Scientist: The binder, an antibody Fv, covers a mostly helical surface of the target, edged by strand and loop residues. The target is an HTH marR-type domain-containing protein, from a family best known as bacterial transcription regulators. Here are both partners, numbered sequentially along each chain.

Target sequence: MHGFVMQAIGPQGTTAVDLGHTLGVTKQAAGKTIETLERIGYVERTRDPEDTRRKIVRLTPYGMDALARSAQIFDDLRARWSATLGEDRLQALESDLRKVTPADLWRLDAPGWFGTM

Starting antibody, heavy and light chains: VH: EVQLQESGPSLVKPSQTLSLTCSVTGDSSSRDFWSWIRKFPGNKLEYMGYITYEGLTDYHPSLKSRISITRDTSKNQHYLQLSSVTTEDTATYYCANYTGDYWGEGTLVTVSA VL: DIVLTQSPATLSVTPGDSVSLSCRASQSIRKILHWYQQKSHESPRLLIKYATTSMSGIPSRFSGSGSGTDFTLSINSVETEDFGMYFCQQLRSSPITFGGGTKLEIK

What does that surface look like from the binder's side?

Colleague: Its middle is a helix running from the target's P61 to R78. One side is greasy and aromatic, with Y62, M64, L67, A68 and A71. Charge is threaded through it: D65, D75 and D76 are acidic, while R69 and R78 are basic. The heavy chain covers most of the helix, with F33 and Y50 on M64, and Y98 on M64 and D65. The light chain takes the near end, where I32 and Y50 sit on the target's Y62, and L91, S94 and I96 sit on P61. Keep in mind that every verdict on binding here, like every structure, is computed rather than measured.

Scientist: The first design makes the light-chain change Y50L, in CDR-L2. How does it fare?

Colleague: It comes out level with the starting antibody in the prediction, so the start remains the incumbent. Y50 packs against the target's Y62 and hydrogen-bonds to D65. L50 keeps the packing but cannot make the hydrogen bond. One inference is that a greasy contact with Y62 covers most of what this position supplies.

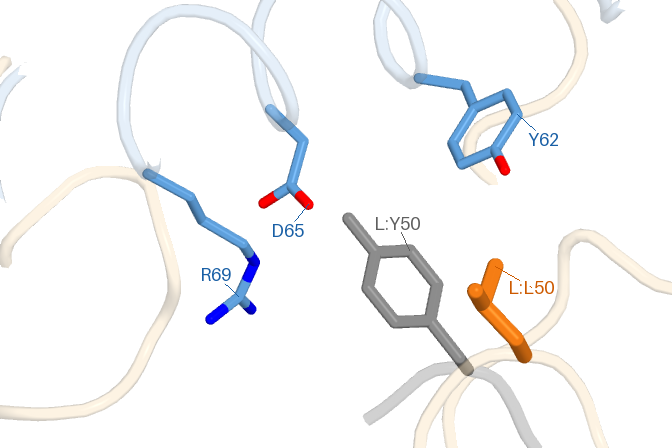
Light-chain Y50L, with the old side chain in gray, the new one in orange and the target's Y62, D65 and R69 in blue. In every panel, a dashed line is a polar contact in that particular model; only those that persist from model to model count as bonds in the text.

Scientist: Next is heavy-chain T99S, in CDR-H3, a small polar residue for another.

Colleague: Predicted affinity is essentially unchanged, and the incumbent stays. T99 packs on the target's R69, whereas S99 hydrogen-bonds to D65 instead. The two side chains are so alike in size and polarity that a near tie is unsurprising.

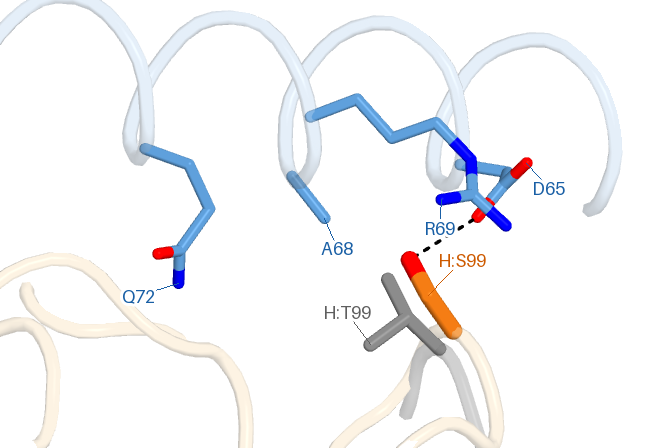
Heavy-chain T99S, shown with the target's D65, A68, R69 and Q72.

Scientist: What about heavy-chain S30R, in CDR-H1?

Colleague: This design is predicted to improve binding, and it becomes the incumbent. S30 offers only a backbone hydrogen bond to the target's D75. R30 forms a salt bridge with the neighbouring D76. The likely reason is charge: a positive side chain suits an acidic patch.

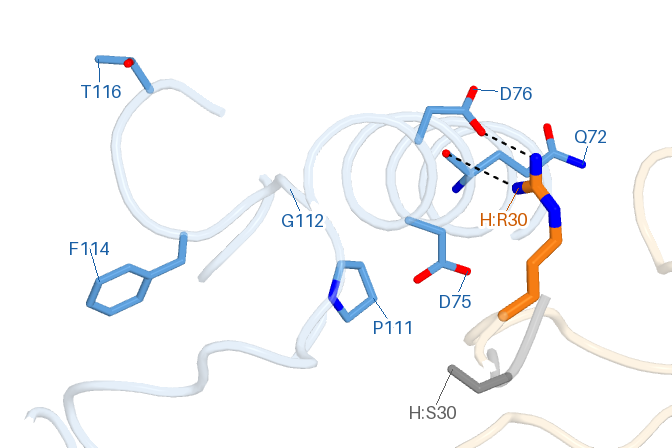
Heavy-chain S30R, shown with the target's Q72, D75, D76, P111, G112, F114 and T116.

Scientist: With R30 in place, the next change is heavy-chain Y98D, in CDR-H3.

Colleague: It falls behind the incumbent in the prediction and is not carried forward. Y98 lies over the target's M64, D65 and A68, and its side chain hydrogen-bonds to the backbone of P61. D98 loses all of that and leaves its negative charge close to D65, which is also negative. Lost packing and like charges probably both count against it. Some contacts made by neighbouring heavy-chain residues disappear too, including F33 on L67.

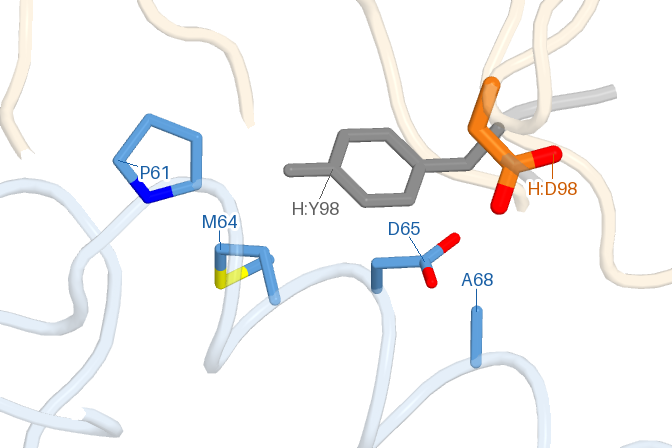
Heavy-chain Y98D, shown with the target's P61, M64, D65 and A68.

Scientist: Over to the light chain, with I96F in CDR-L3.

Colleague: Predicted affinity is much lower, so the incumbent holds. I96 packs on the target's P61. For F96 the model gives no placement that can be trusted, so there are no new contacts to interpret. The larger ring may not fit where isoleucine does, but that is a guess from size alone.

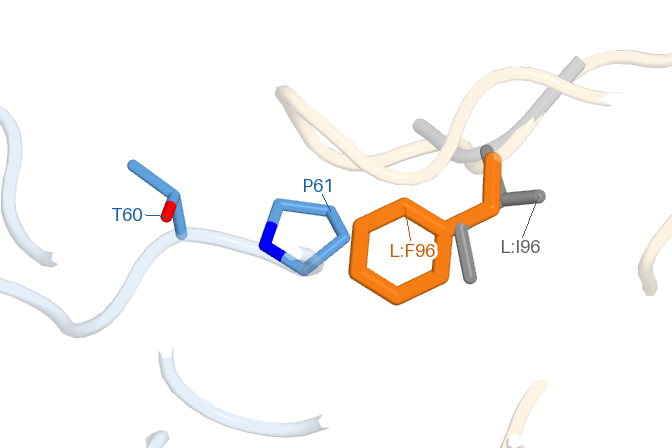
Light-chain I96F, with the variant laid onto the earlier design's pose beside the target's T60 and P61.

Scientist: Light-chain position 50 comes up again, this time as Y50W. That swaps one aromatic for a bigger one.

Colleague: It lands far behind the incumbent in the prediction and is dropped. The tyrosine's packing on the target's Y62 and its hydrogen bond to D65 are the contacts at stake. Once more the model settles on no reliable pose, so what W50 would touch is unknown. Its extra bulk is a possible cause, not a demonstrated one.

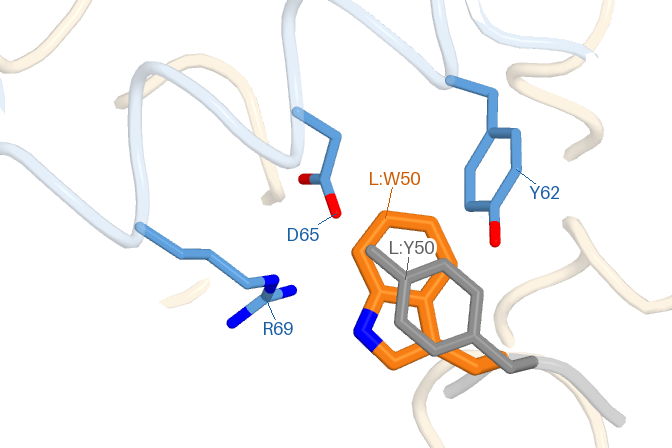
Light-chain Y50W, with the variant laid onto the earlier design's pose beside the target's Y62, D65 and R69.

Scientist: And light-chain R30Y, in CDR-L1?

Colleague: This one is predicted to impair binding, and the incumbent is kept. The R30 side chain hydrogen-bonds to the backbone of the target's R39 and I40. Y30 has no lasting contact with the target, and the whole pose shifts. The light chain's R92 picks up a salt bridge with E44, but the heavy chain loses Y50's packing on M64 and F33's on L67. Losing the arginine's anchor plausibly contributes, though the shift makes it hard to isolate.

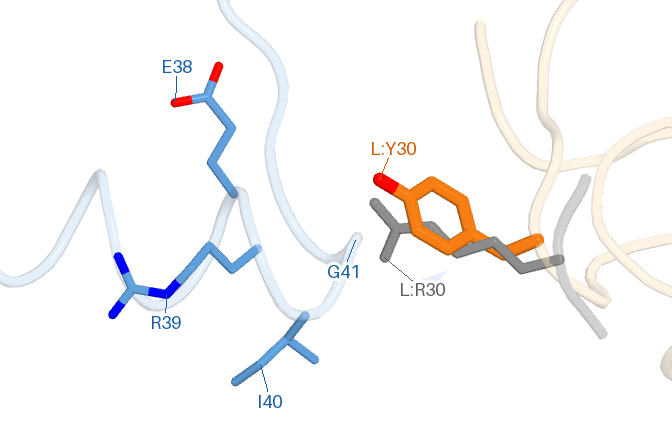
Light-chain R30Y, shown with the target's E38, R39, I40 and G41.

Scientist: Heavy-chain position 99 returns as T99R. What happens with a long, charged side chain there?

Colleague: Predicted affinity is higher, and this design takes over as the incumbent, now carrying S30R/T99R on the heavy chain. In the previous incumbent, T99 packs on the target's A68 and R69 and hydrogen-bonds to Q72. R99 keeps the packing and adds a salt bridge with D65, despite sitting close to the like-charged R69. Attraction to D65 may outweigh that repulsion. S99 also reaches D65 but has no charge to offer, which fits its lack of gain.

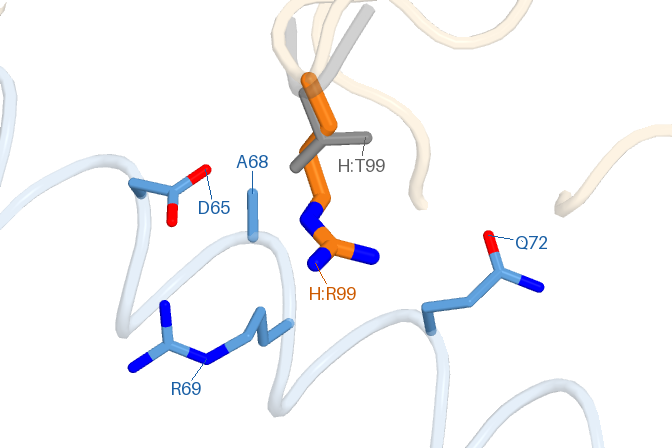
Heavy-chain T99R, shown with the target's D65, A68, R69 and Q72.

Scientist: On that background, heavy-chain Y98F removes just the hydroxyl group from the tyrosine.

Colleague: The two are about even in the prediction, and the incumbent stays put. Y98 packs on the target's M64 and D65 and hydrogen-bonds to the backbone of P61. F98 gives up the hydrogen bond but still packs on M64 and D65, and on P61 as well. The aromatic ring appears to matter more than the hydroxyl.

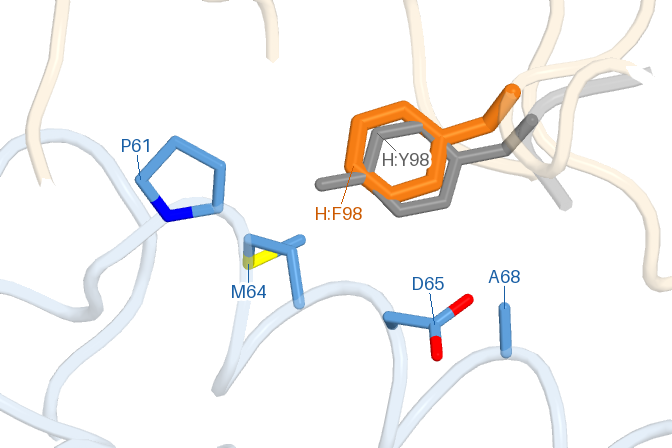
Heavy-chain Y98F, shown with the target's P61, M64, D65 and A68.

Scientist: Then heavy-chain G55D, in CDR-H2.

Colleague: No real difference is predicted, so nothing is carried forward. Neither G55 nor D55 holds a steady contact with the target. A side chain that meets nothing has little to change, even when it brings a charge.

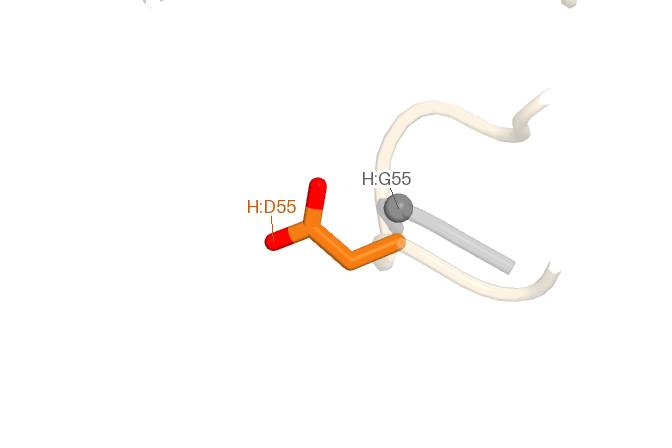
Heavy-chain G55D, where no target residue is close enough to be drawn.

Scientist: Light-chain R92K, in CDR-L3, swaps one positive residue for another.

Colleague: It matches the incumbent in the prediction and does not replace it. R92 only grazes the target's G41, E44, T60 and P61, and K92 does much the same, minus G41. Charge is conserved and the contact is light either way, which probably explains the tie.

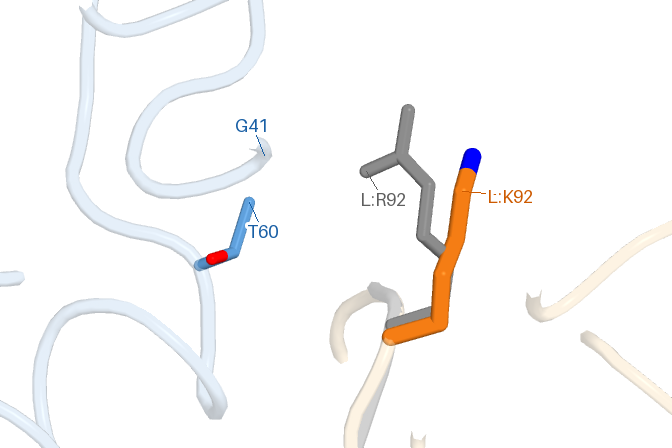
Light-chain R92K, shown with the target's G41 and T60.

Scientist: How about heavy-chain E54D, in CDR-H2, which shortens an acidic side chain?

Colleague: Predicted affinity barely moves, and the incumbent remains. E54 has a glancing contact with the target's Q7, and D54 has no steady contact at all. With so little there to begin with, a small effect makes sense.

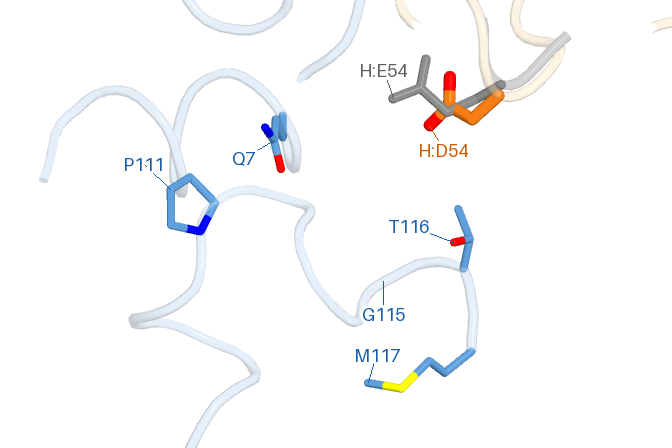
Heavy-chain E54D, shown with the target's Q7, P111, G115, T116 and M117.

Scientist: Light-chain S93Q, in CDR-L3, lengthens a polar side chain.

Colleague: Again the prediction separates the two hardly at all, and the incumbent is retained. S93 hydrogen-bonds to the target's E44. Q93 merely brushes E44 and P61, and the neighbouring S94 loses its backbone hydrogen bond to E44. These polar contacts at the edge seem to contribute little to predicted binding.

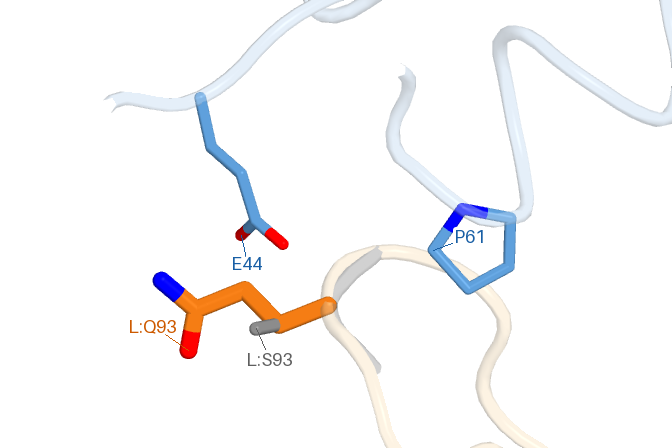
Light-chain S93Q, shown with the target's E44 and P61.

Scientist: Light-chain position 50 once more, now Y50K.

Colleague: It comes out behind in the prediction, and the incumbent stands. Here Y50 packs on the target's Y62 and hydrogen-bonds to D65 and R69. K50 still lies against Y62 but makes neither hydrogen bond, and the pose shifts. L50 also gives up hydrogen bonding without a predicted penalty, so that loss alone is a poor explanation. The added positive charge, in a neighbourhood that includes R69, is a likelier one.

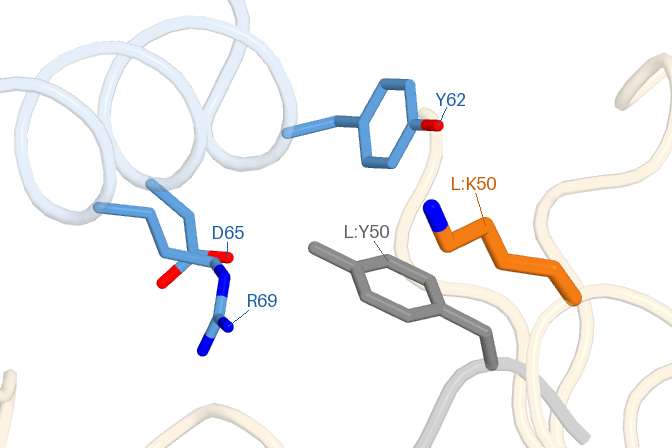
Light-chain Y50K, shown with the target's Y62, D65 and R69.

Scientist: What does light-chain I32D, in CDR-L1, do?

Colleague: It is predicted to impair binding severely, so the incumbent is unchanged. I32 packs on the target's Y62, and D32 is modelled against the same residue, so the contacts alone don't show the damage. The likely problem is polarity: a charged group now occupies a place where a greasy one faced an aromatic ring.

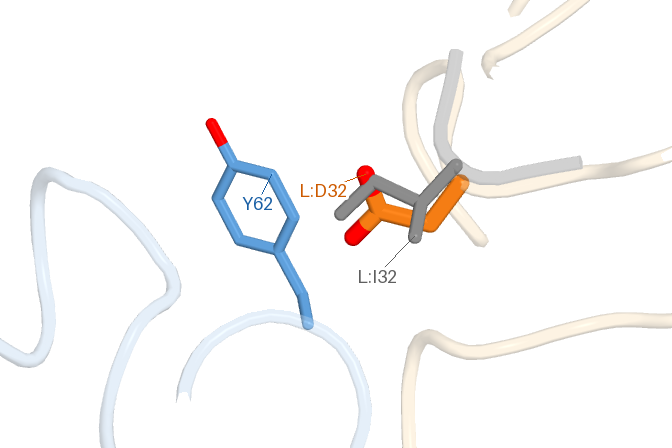
Light-chain I32D, shown with the target's Y62.

Scientist: And heavy-chain D32S, in CDR-H1, which takes a negative charge away?

Colleague: Predicted affinity rises, and the design becomes the new incumbent with S30R/T99R/D32S. D32 makes only slight contact with the target's Q72, and S32 lightly touches Q72 and D75. Shedding a negative charge near acidic D75 may help. The contacts don't fully account for the gain, since the salt bridge between heavy-chain R99 and the target's D65 is absent from this model.

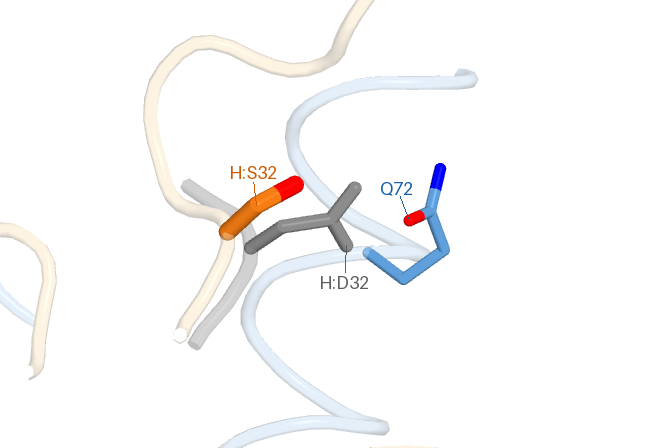
Heavy-chain D32S, shown with the target's Q72.

Scientist: Heavy-chain Y98R puts a positive charge at a position already tried as aspartate and phenylalanine.

Colleague: It trails the incumbent by a wide margin in the prediction and is rejected. Y98 packs on the target's M64 and D65 and hydrogen-bonds to the backbone of P61. R98 keeps that hydrogen bond, packs on P61 and gains a salt bridge with D65, but no longer covers M64. F33 also loses its packing on L67, and R99 its packing on A68. The new salt bridge evidently doesn't make up for losing the aromatic ring.

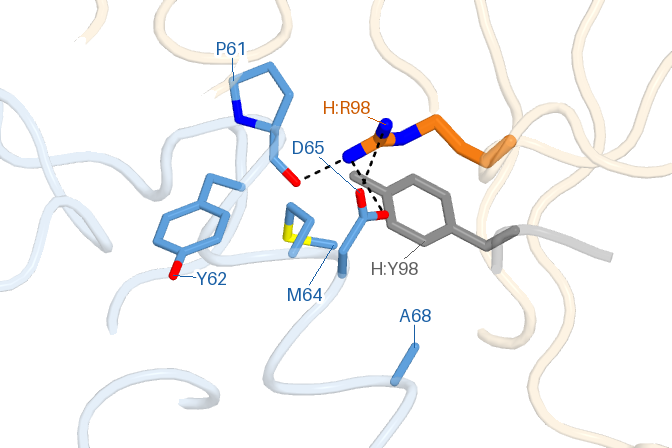
Heavy-chain Y98R, shown with the target's P61, Y62, M64, D65 and A68.

Scientist: So which design ends up best overall?

Colleague: The one with heavy-chain S30R/T99R/D32S and an unchanged light chain. Its predicted affinity is far higher than the starting antibody's, though confidence in the modelled interface is only moderate.

Best design, heavy and light chains: VH: EVQLQESGPSLVKPSQTLSLTCSVTGDSSRRSFWSWIRKFPGNKLEYMGYITYEGLTDYHPSLKSRISITRDTSKNQHYLQLSSVTTEDTATYYCANYRGDYWGEGTLVTVSA VL: DIVLTQSPATLSVTPGDSVSLSCRASQSIRKILHWYQQKSHESPRLLIKYATTSMSGIPSRFSGSGSGTDFTLSINSVETEDFGMYFCQQLRSSPITFGGGTKLEIK

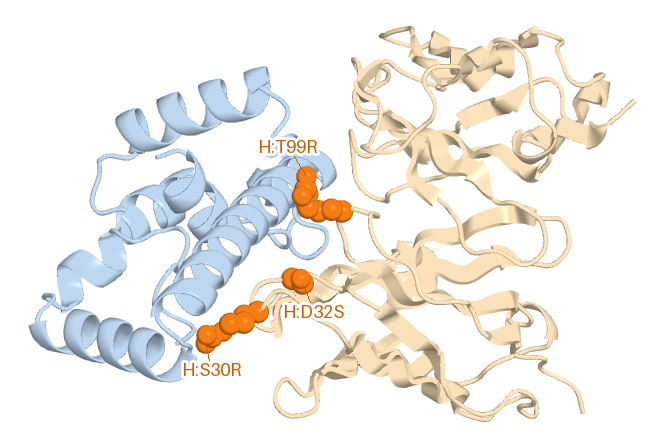
The whole final complex, with the target in pale blue, the binder in pale orange and the side chains that differ from the start as orange spheres.

Scientist: What does this target want from a binder, then?

Colleague: The predictions favor an aromatic residue at heavy-chain 98, over the target's M64 and D65. Tyrosine and phenylalanine do equally well there, while aspartate and arginine both lose out. At light-chain 50, facing the target's Y62, they favor tyrosine or leucine over lysine or tryptophan. Light-chain 32 wants to stay greasy against that same Y62, and light-chain 96 is better left as isoleucine beside P61 than enlarged to phenylalanine.

Scientist: And the charged and polar positions?

Colleague: Around the target's D75 and D76, the predictions favor arginine at heavy-chain 30 and serine rather than aspartate at heavy-chain 32. Arginine also does better than threonine or serine at heavy-chain 99, near D65, although its salt bridge there comes and goes between models. Light-chain R30 is worth keeping for its hold on the backbone of the target's R39 and I40; tyrosine is the only alternative tried. Heavy-chain 54 and 55 and light-chain 92 and 93 tolerate the changes tried, so they look like poor places to seek large gains. What to avoid is a charge in place of a greasy or aromatic contact, extra bulk at light-chain 50 or 96, and the assumption that a new salt bridge can pay for lost packing.